Our target is a PAS domain-containing protein from Oceanospirillaceae: MTQFEDFEALIGNANVGIHCVDKNGYIIYANAQELETLGYQRDEYIGHHVSEFEVEEGSLQQLMFLLNSMSTLENYPYKVKGKNGIKHIVFHSSIYQKEGEFVHTRCFGNEVDPAIFEVYQRLLAQ

Our starting binder is a nanobody: QVQLVESGGGLVQVGGSLRLSCVVSGSISSAYSIGWYRQAPGKRREMVADISWLGNTDYAGSVKGRFTISRDNAKKTSYLQMNNVKPEDTGVYYCRLMDKYEYWGQGTQVTVSS

Predicted starting complex, target first:
């Protein structure tokens, strides 16, 4: 009958950070790895607007533009304001739609060493 | 300190058109969503149309094909073009903006007469 782990357990135990952002820019889901990487308690992150975690002025606007125009981002370097400092994340993002209506984003990411982050930044600039 | 000011409401004949505007003043995030809600007498406030923080548009089924929402980020203004209006479109139209805070305008009355 069931040959597949419960979805919440699978996603919750993933060693990749996962979060979802609704149409108003609010984080509506984050798994344990996301919270651990950024250093937040659940109520400090979930229910908060994505603009609260922007590090570099204009970086969120650039992300919004690219994600809107391409519907997906891959290997995208983005600095996130963590509880205890700046986190260098490389993430993959896509948009979930239901019946043609935007519902939320899907964002998968891991922290990388700053040197590796810089390599992704140079590749993005090409 | 952020204010939303709606304009363009008024009396319109069935089948006619009307354009509503919402001008936003004050400091807001570039990652905002903005939309239009309406409330008819005796009814709950309902979503009419919105634009997500990423720029995706969404419409209530009752207005699809007749209404068009747009925004001009440089002017911090949202527009609701209302075409082929019906009596059921009568109500107070509210502009709603969300960044890390939720903001509402005072509303503008739209009355559809036969």
């Amino acid at each position: 009958m069931t040959q597949f782990e419960d979805f919440e357990a699978l996603i919750g135990n993933a060693n990749v950070g996962i979060h979802c952002v609704d149409k108003n820019g609010y984080i509506i889901y984050a798994n344990a790895q996301e919270l651990e990487t950024l250093g937040y308690q659940r109520d400090e992150y979930i229910g908060h607007h994505v603009s609260e975690f922007e590090v570099e002025e204009g970086s969120l606007q650039q992300l919004m533009f690219l994600l809107n125009s391409m519907s997906t981002l891959e290997n995208y370097p983005y600095k996130v304001k963590g509880k205890n400092g700046i986190k260098h994340i490389v993430f993959h993002s896509s948009i979930y739609q239901k019946e043609g209506e935007f519902v939320h984003t899907r964002c998968f990411g891991n922290e990388v060493d700053p040197a590796i982050f810089e390599v992704y930044q140079r590749l993005l600039a090409q | 300190q952020v204010q939303l000011v709606e304009s363009g409401g008024g009396l319109v004949q069935v089948g006619g058109s009307l354009r509503l505007s919402c001008v936003v003043s004050g400091s807001i995030s570039s990652a905002y969503s903005i939309g239009w809600y309406r409330q008819a007498p005796g009814k709950r406030r309902e979503m009419v149309a919105d634009i997500s923080w990423l720029g995706n548009t969404d419409y209530a089924g009752s207005v699809k094909g007749r209404f068009t929402i747009s925004r001009d980020n440089a002017k911090k203004t949202s527009y609701l073009q209302m075409n082929n209006v019906k009596p059921e479109d009568t109500g107070v139209y509210y502009c709603r903006l969300m960044d890390k805070y939720e903001y509402w305008g005072q509303g503008t009355q739209v009355t559809v007469s036969s």

Let's begin with the site, numbering each chain sequentially rather than by an antibody scheme. The target presents a polar loop carrying Lys23 and Asn24, beside a hydrophobic surface formed by Met64 and Leu67 on a helix and Ile95 and Phe102 on strands. The binder's CDR2 loop spans both. Its CDR1 meets the target's Asn24, His49 and that same helix, while its CDR3 lies against target Asn24, Tyr26 and Glu52.

Every structure and outcome here is a computed prediction, untested by experiment. Each mutant is built on the running best, initially the starting nanobody, and compared with it.

## Ser33Leu/Asn56Ile

With Ser33Leu/Asn56Ile on the binder, predicted affinity falls far below that of the running best, and no reliable pose emerges. Binder Ser33 normally hydrogen-bonds to target Asn24, while Asn56 rests on target Phe102. Leucine cannot make that bond and may crowd the loop, although we cannot separate its effect from the isoleucine's.

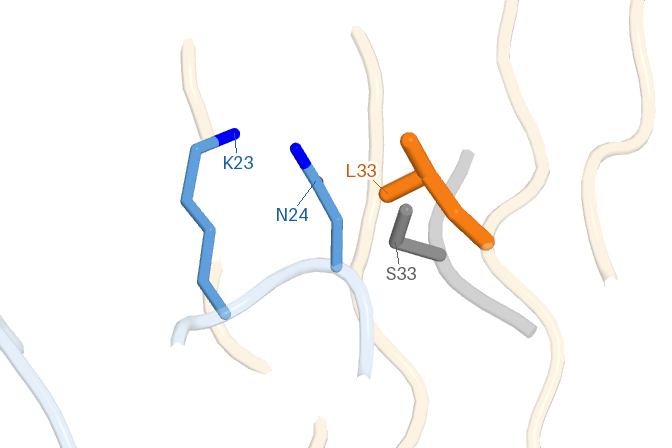
Ser33Leu is shown near target Lys23 and Asn24, with the old side chain gray, the new one orange and target residues blue. These views use one predicted model apiece and draw its polar contacts as dashes; the description keeps to bonds found in a majority of the models.

## Ala31Pro/Met98Leu

There is reason to expect that Ala31Pro/Met98Leu makes binding much weaker. The binder's Ala31 hydrogen-bonds through its backbone to target His49, and its Met98 lies against target Asn24 and Tyr26. Proline could distort that backbone, and leucine branches where methionine is slender. Either might matter, but the mutant's placement is too uncertain to tell.

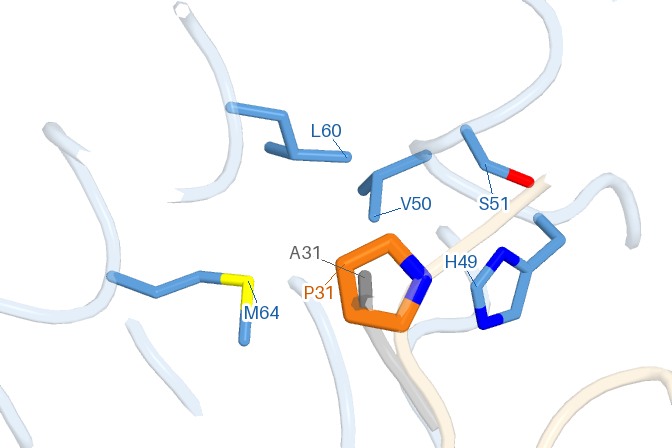
Ala31Pro is laid onto the earlier design's pose, near target His49, Leu60 and Met64.

## Leu54Gln/Asn56Gln

With Leu54Gln/Asn56Gln in place, predicted binding is far weaker than for the running best, and we get no trustworthy complex. Binder Leu54 ordinarily sits among the target's Met64, Leu67, Ile95 and Phe102. Burying a polar amide in such greasy surroundings is probably costly, and lengthening binder residue 56 may also disturb its contact with Phe102.

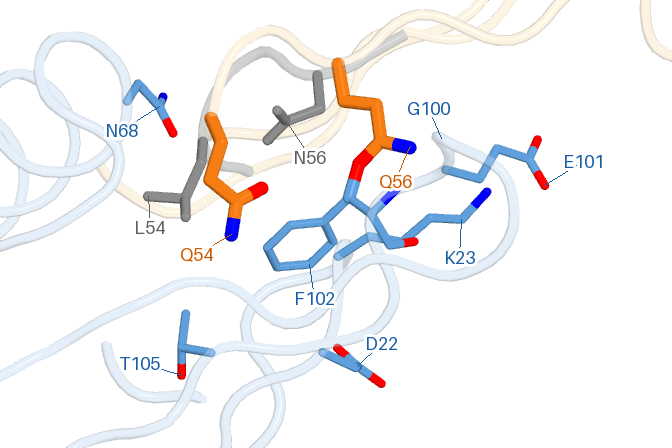
Leu54Gln/Asn56Gln appears with target residues including Lys23, Asn68 and Phe102.

## Asp58Leu/Asp99Thr

For binding to the target, Asp58Leu/Asp99Thr is predicted to be very harmful. Leucine removes the charge that lets binder Asp58 form a salt bridge with target Lys23. It should also relieve repulsion from target Glu101, but any such relief fails to rescue this pair. Binder Asp99 bonds to target Tyr26 through its backbone, so without a dependable pose the threonine's role is unclear.

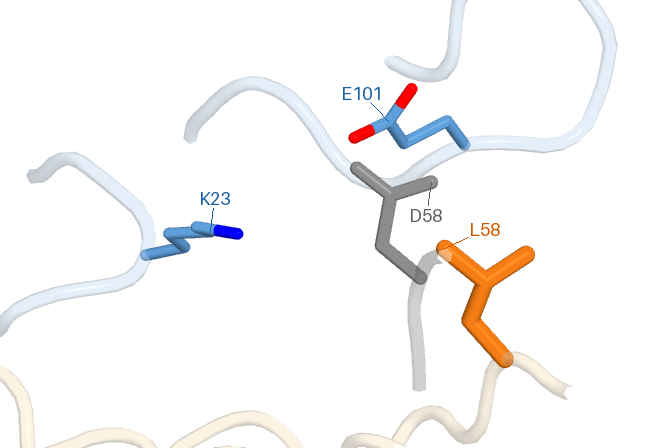
Asp58Leu is shown with target Lys23 and Glu101.

## Asp50Gly/Lys100Arg

We can label Asp50Gly/Lys100Arg as strongly affinity-reducing in the prediction, which leaves the binder's position unresolved. Binder Asp50 also forms a salt bridge with target Lys23, and glycine gives that up. Arginine keeps the charge of binder Lys100, which lies against target Glu52, but its broader tip may fit differently.

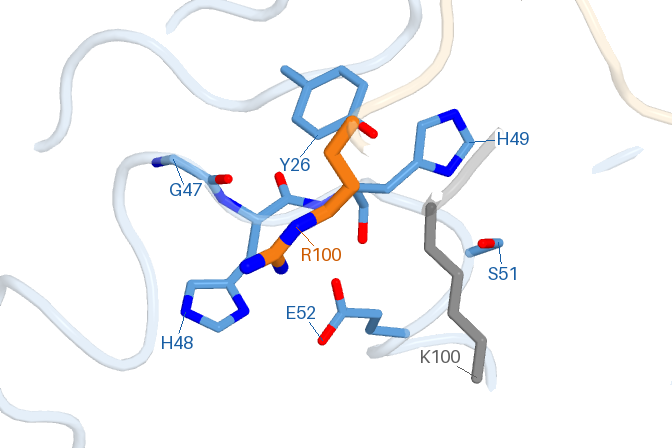
Lys100Arg is laid onto the earlier design's pose, near target Tyr26, His49 and Glu52.

## Ala31Ser/Leu54Val

When Ala31Ser/Leu54Val is modeled, the complex is greatly destabilized, with no convincing arrangement left. Notice how modest these mutations look. Serine adds a hydroxyl where binder Ala31 touches target Leu60 and Met64, and valine shortens binder residue 54's reach toward the hydrophobic surface. Perhaps these contacts depend on shape as well as nonpolar character.

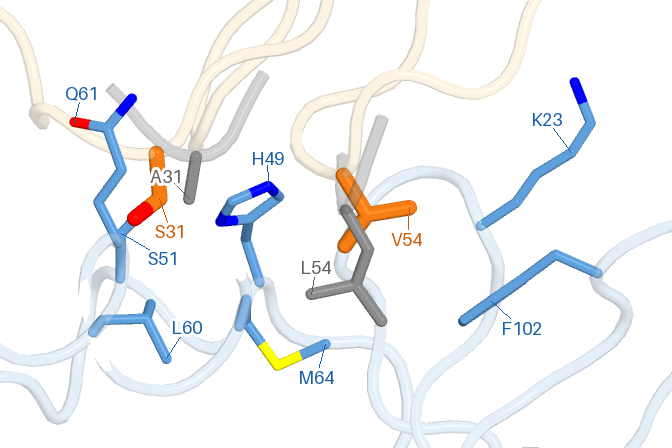
Ala31Ser/Leu54Val appears with target residues including His49, Leu60, Met64 and Phe102.

## Met98Val/Lys100Asn

Put Met98Val/Lys100Asn on the binder, and predicted affinity decreases relative to the running best. Valine still touches target Asn24 and Tyr26. Asparagine stays against target Glu52 and reaches His49, to which binder Asp99 gains a backbone hydrogen bond. However, binder residue 100 loses its backbone bond to Tyr26 and its positive charge near Glu52, and those losses may outweigh the gains.

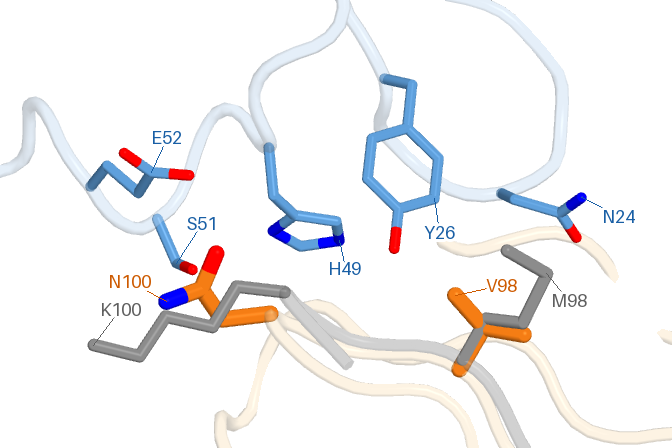
Met98Val/Lys100Asn is shown with target Asn24, Tyr26, His49, Ser51 and Glu52.

## Trp53Val/Leu54Phe

We have reason to expect weaker binding from Trp53Val/Leu54Phe. Valine keeps the backbone bond to target Lys23 but loses tryptophan's contacts with target Val21 and Val50 and its hydrogen bond to the Asp22 backbone. Phenylalanine picks up target Val21 and Thr105, and binder residues 54 and 56 now bond to target Asn68. That apparently cannot replace the large indole ring, especially as binder Ala31 also loses its bond to target His49.

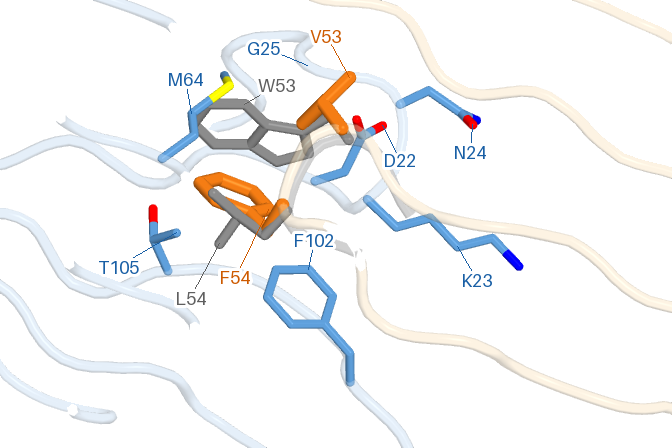
Trp53Val/Leu54Phe appears with target residues including Asp22, Lys23, Met64 and Phe102.

## Asn56Tyr/Thr57Glu

With Asn56Tyr/Thr57Glu in place, predicted binding is stronger, and this mutant becomes the running best. Where asparagine touches only target Phe102, tyrosine also meets Asn68 and Ile95 and hydrogen-bonds to the backbone of Leu67 and Asn68. Binder Leu54 gives up its own contact with Ile95. Binder residue 57 has no steady target contact before or after, so the ring is the likelier contributor, though neither mutation is tested alone.

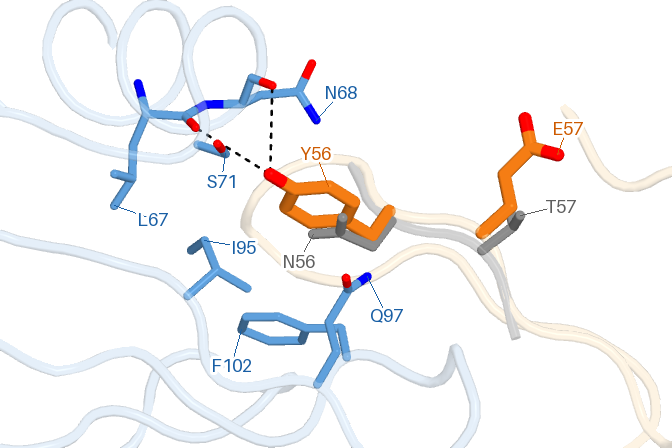
Asn56Tyr/Thr57Glu is shown with target residues including Leu67, Asn68, Ile95 and Phe102.

## Ser33Arg/Lys100Glu

For predicted binding, Ser33Arg/Lys100Glu is severely harmful, and the nanobody cannot be placed reliably. Arginine puts a long, charged side chain where a small serine meets target Asn24. Glutamate reverses the binder's charge beside target Glu52. Crowding and repulsion are both reasonable suspects.

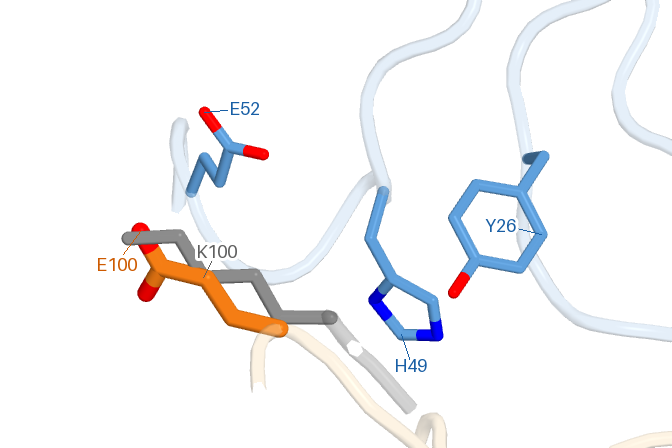
Lys100Glu is shown with target Tyr26, His49 and Glu52.

## Ser30Ala/Tyr56Phe

The prediction marks Ser30Ala/Tyr56Phe as affinity-enhancing, so we carry both mutations forward, together with Glu57. Phenylalanine loses tyrosine's hydrogen bonds but stays against target Asn68, Ile95 and Phe102, suggesting that the hydroxyl is dispensable. Alanine rests on target Gln61, which serine only grazes in the previous running best, and binder Arg96 gains a hydrogen bond to target Asn24. Either mutation, or both, could account for the improvement.

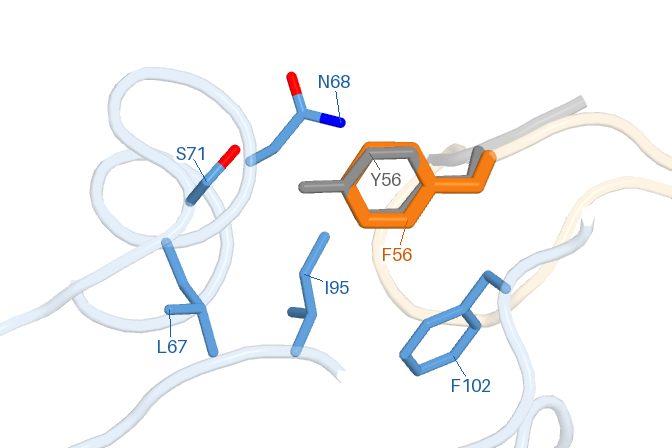
Tyr56Phe appears with target Leu67, Asn68, Ser71, Ile95 and Phe102.

## Ser33Asn/Asp50Gly

Modeling Ser33Asn/Asp50Gly greatly destabilizes the complex and yields no credible pose. Both mutations face the target's polar loop: asparagine changes the size and geometry of Asn24's hydrogen-bond partner, and glycine removes a salt bridge to Lys23. Asp50Gly again accompanies a large loss, which casts suspicion on it without isolating it.

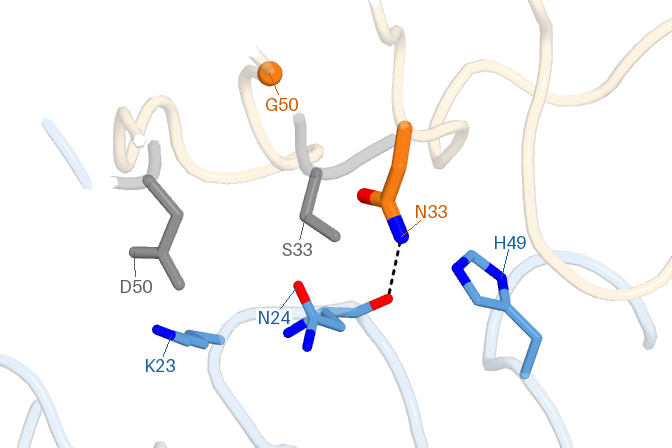
Ser33Asn/Asp50Gly is shown with target Lys23, Asn24 and His49.

## Leu54Phe/Lys100Arg

With Leu54Phe/Lys100Arg on the binder, computed affinity drops far below the running best, and the new contacts cannot be trusted. Phenylalanine adds bulk where leucine fits against target Met64, Leu67 and Phe102, now alongside the binder's Phe56. Arginine might disturb the contacts with target Tyr26 and Glu52. Each has appeared in an earlier losing pair, so both remain suspect.

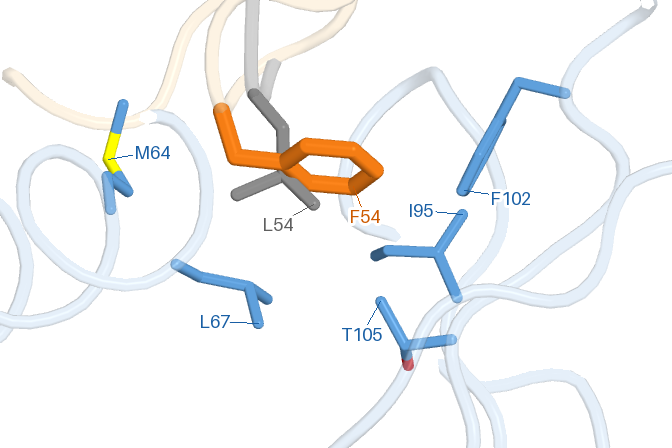
Leu54Phe appears with target Met64, Leu67, Ile95, Phe102 and Thr105.

## Ala31Val/Trp53Ser

We should expect Ala31Val/Trp53Ser to make binding much weaker, and no clear binding mode survives. Serine can hardly fill the space that binder Trp53 occupies between the target's loop, Val21, Val50 and Met64. Valine, meanwhile, adds branching against target Leu60 and Met64. We may be opening a cavity in one place while overfilling another.

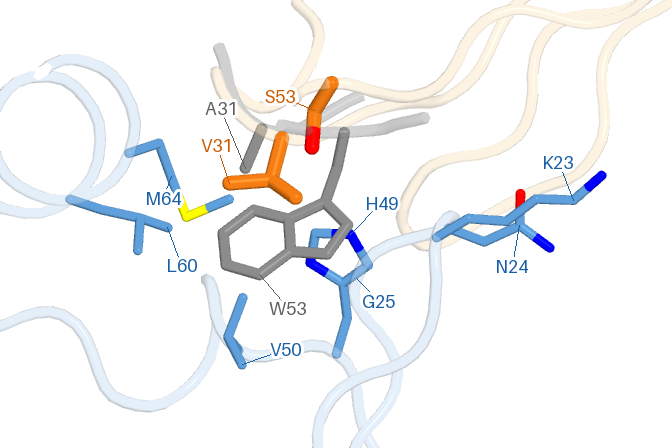
Ala31Val/Trp53Ser is shown with target residues including Lys23, His49, Val50 and Met64.

## Leu54Ile/Met98Val

With Leu54Ile/Met98Val in place, modeled binding is weaker than for the running best. Both new residues keep their predecessors' target partners, so their own contacts do not explain the result. Elsewhere, binder Arg96 loses its hydrogen bond to target Asn24 and binder Lys100 its backbone bond to target Tyr26, while binder Asp99 gains one to target His49. The same Tyr26-for-His49 exchange occurs in the earlier Met98Val mutant, hinting that valine shifts CDR3.

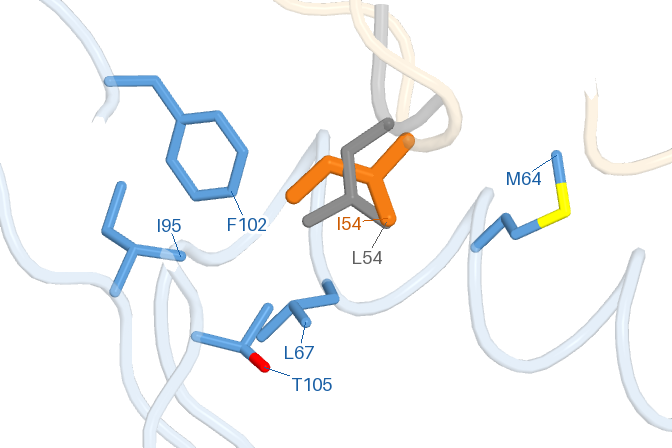
Leu54Ile appears with target Met64, Leu67, Ile95, Phe102 and Thr105.

## Phe56Pro/Tyr101Arg

For binding to the target, Phe56Pro/Tyr101Arg is predicted to be harmful. Proline retains contact with target Phe102 but loses Asn68 and Ile95. Binder Leu54 regains Ile95 and binder Lys100 reaches target Ser51, apparently without making up the difference. Since binder residue 101 only brushes target Tyr26 in either form, losing the aromatic ring at 56 is the likelier cause.

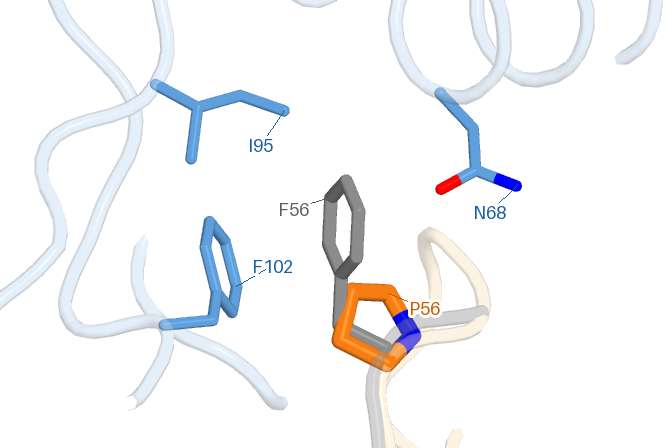
Phe56Pro is shown with target Asn68, Ile95 and Phe102.

## Ser52Gly/Asp99Gly

Our computed verdict on Ser52Gly/Asp99Gly is that it reduces affinity. Binder Ser52 sits against target Lys23 and Phe102, whereas glycine scarcely reaches Lys23. Binder Gly99 keeps the backbone bond to target Tyr26, but the hydrogen bonds from binder Leu54 to target Asn68 and from binder Arg96 to target Asn24 disappear. The glycines may loosen both loops.

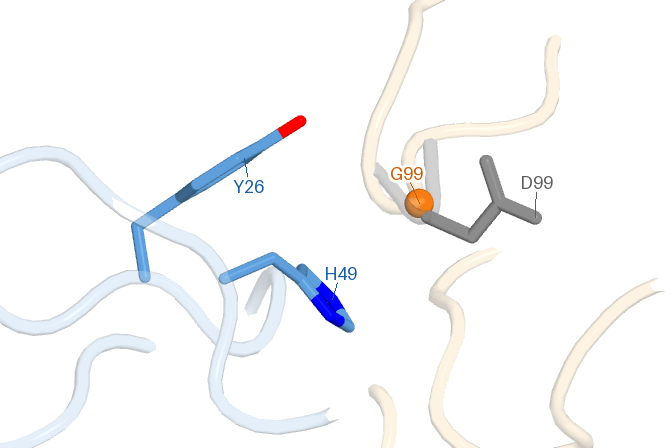
Asp99Gly appears with target Tyr26 and His49.

## Ser33Ala/Gly55Lys

When we model Ser33Ala/Gly55Lys, the complex is destabilized. Alanine still touches target Asn24 but lacks the hydroxyl to bond with it, a plausible reason for the decline. Binder residue 55 only skims target Asn68 before and after, although replacing a glycine could also strain the loop.

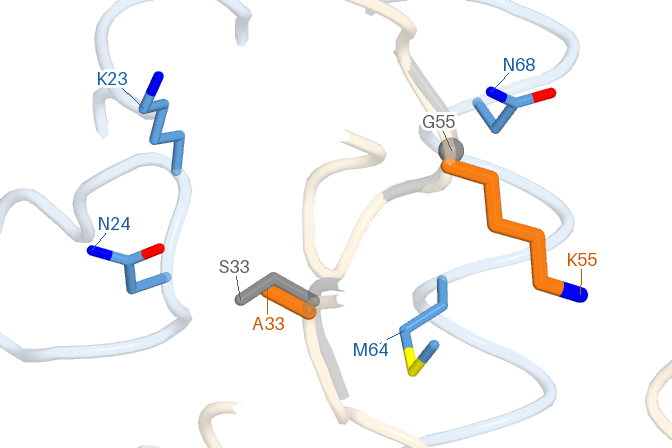
Ser33Ala/Gly55Lys is shown with target Lys23, Asn24, Met64 and Asn68.

## What this target asks of a binder

The best design overall carries Ser30Ala/Asn56Phe/Thr57Glu. Its interface is confidently modeled, and its predicted binding is far better than the starting nanobody's.

Here is its sequence: QVQLVESGGGLVQVGGSLRLSCVVSGSISAAYSIGWYRQAPGKRREMVADISWLGFEDYAGSVKGRFTISRDNAKKTSYLQMNNVKPEDTGVYYCRLMDKYEYWGQGTQVTVSS

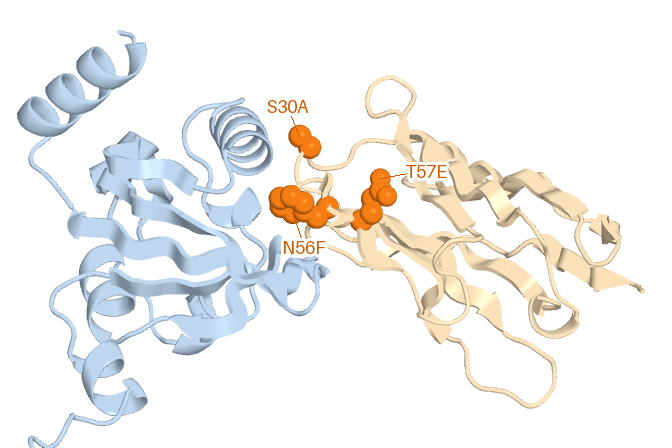
The whole final complex has the target in pale blue and the binder in pale orange, with side chains that differ from the start as orange spheres.

So what do the predictions favor? Because the mutations come in pairs, each preference is an inference. At the center, they favor a hydrophobic CDR2: Trp53 reaching from the target's loop to Val50 and Met64, Leu54 against target Met64, Leu67 and Phe102, and an aromatic ring at binder position 56 covering target Asn68, Ile95 and Phe102.

Around that center, they favor matched polar partners. Binder Asp50 and Asp58 pair with target Lys23, while the small Ser33, joined by Arg96, hydrogen-bonds to target Asn24. Alanines at binder positions 30 and 31 suit the target's helix. In CDR3, Met98 and the backbone of residues 99 and 100 hold target Tyr26, with Lys100 beside target Glu52.

The predictions argue against shrinking binder Trp53, removing the acids facing target Lys23, enlarging binder residues 31 or 33, or putting glycine at contact positions. Even conservative swaps at the binder's Leu54, Met98 and Lys100 appear only in losing mutants. The favored binder keeps those side chains and extends its hydrophobic contact with a ring at position 56.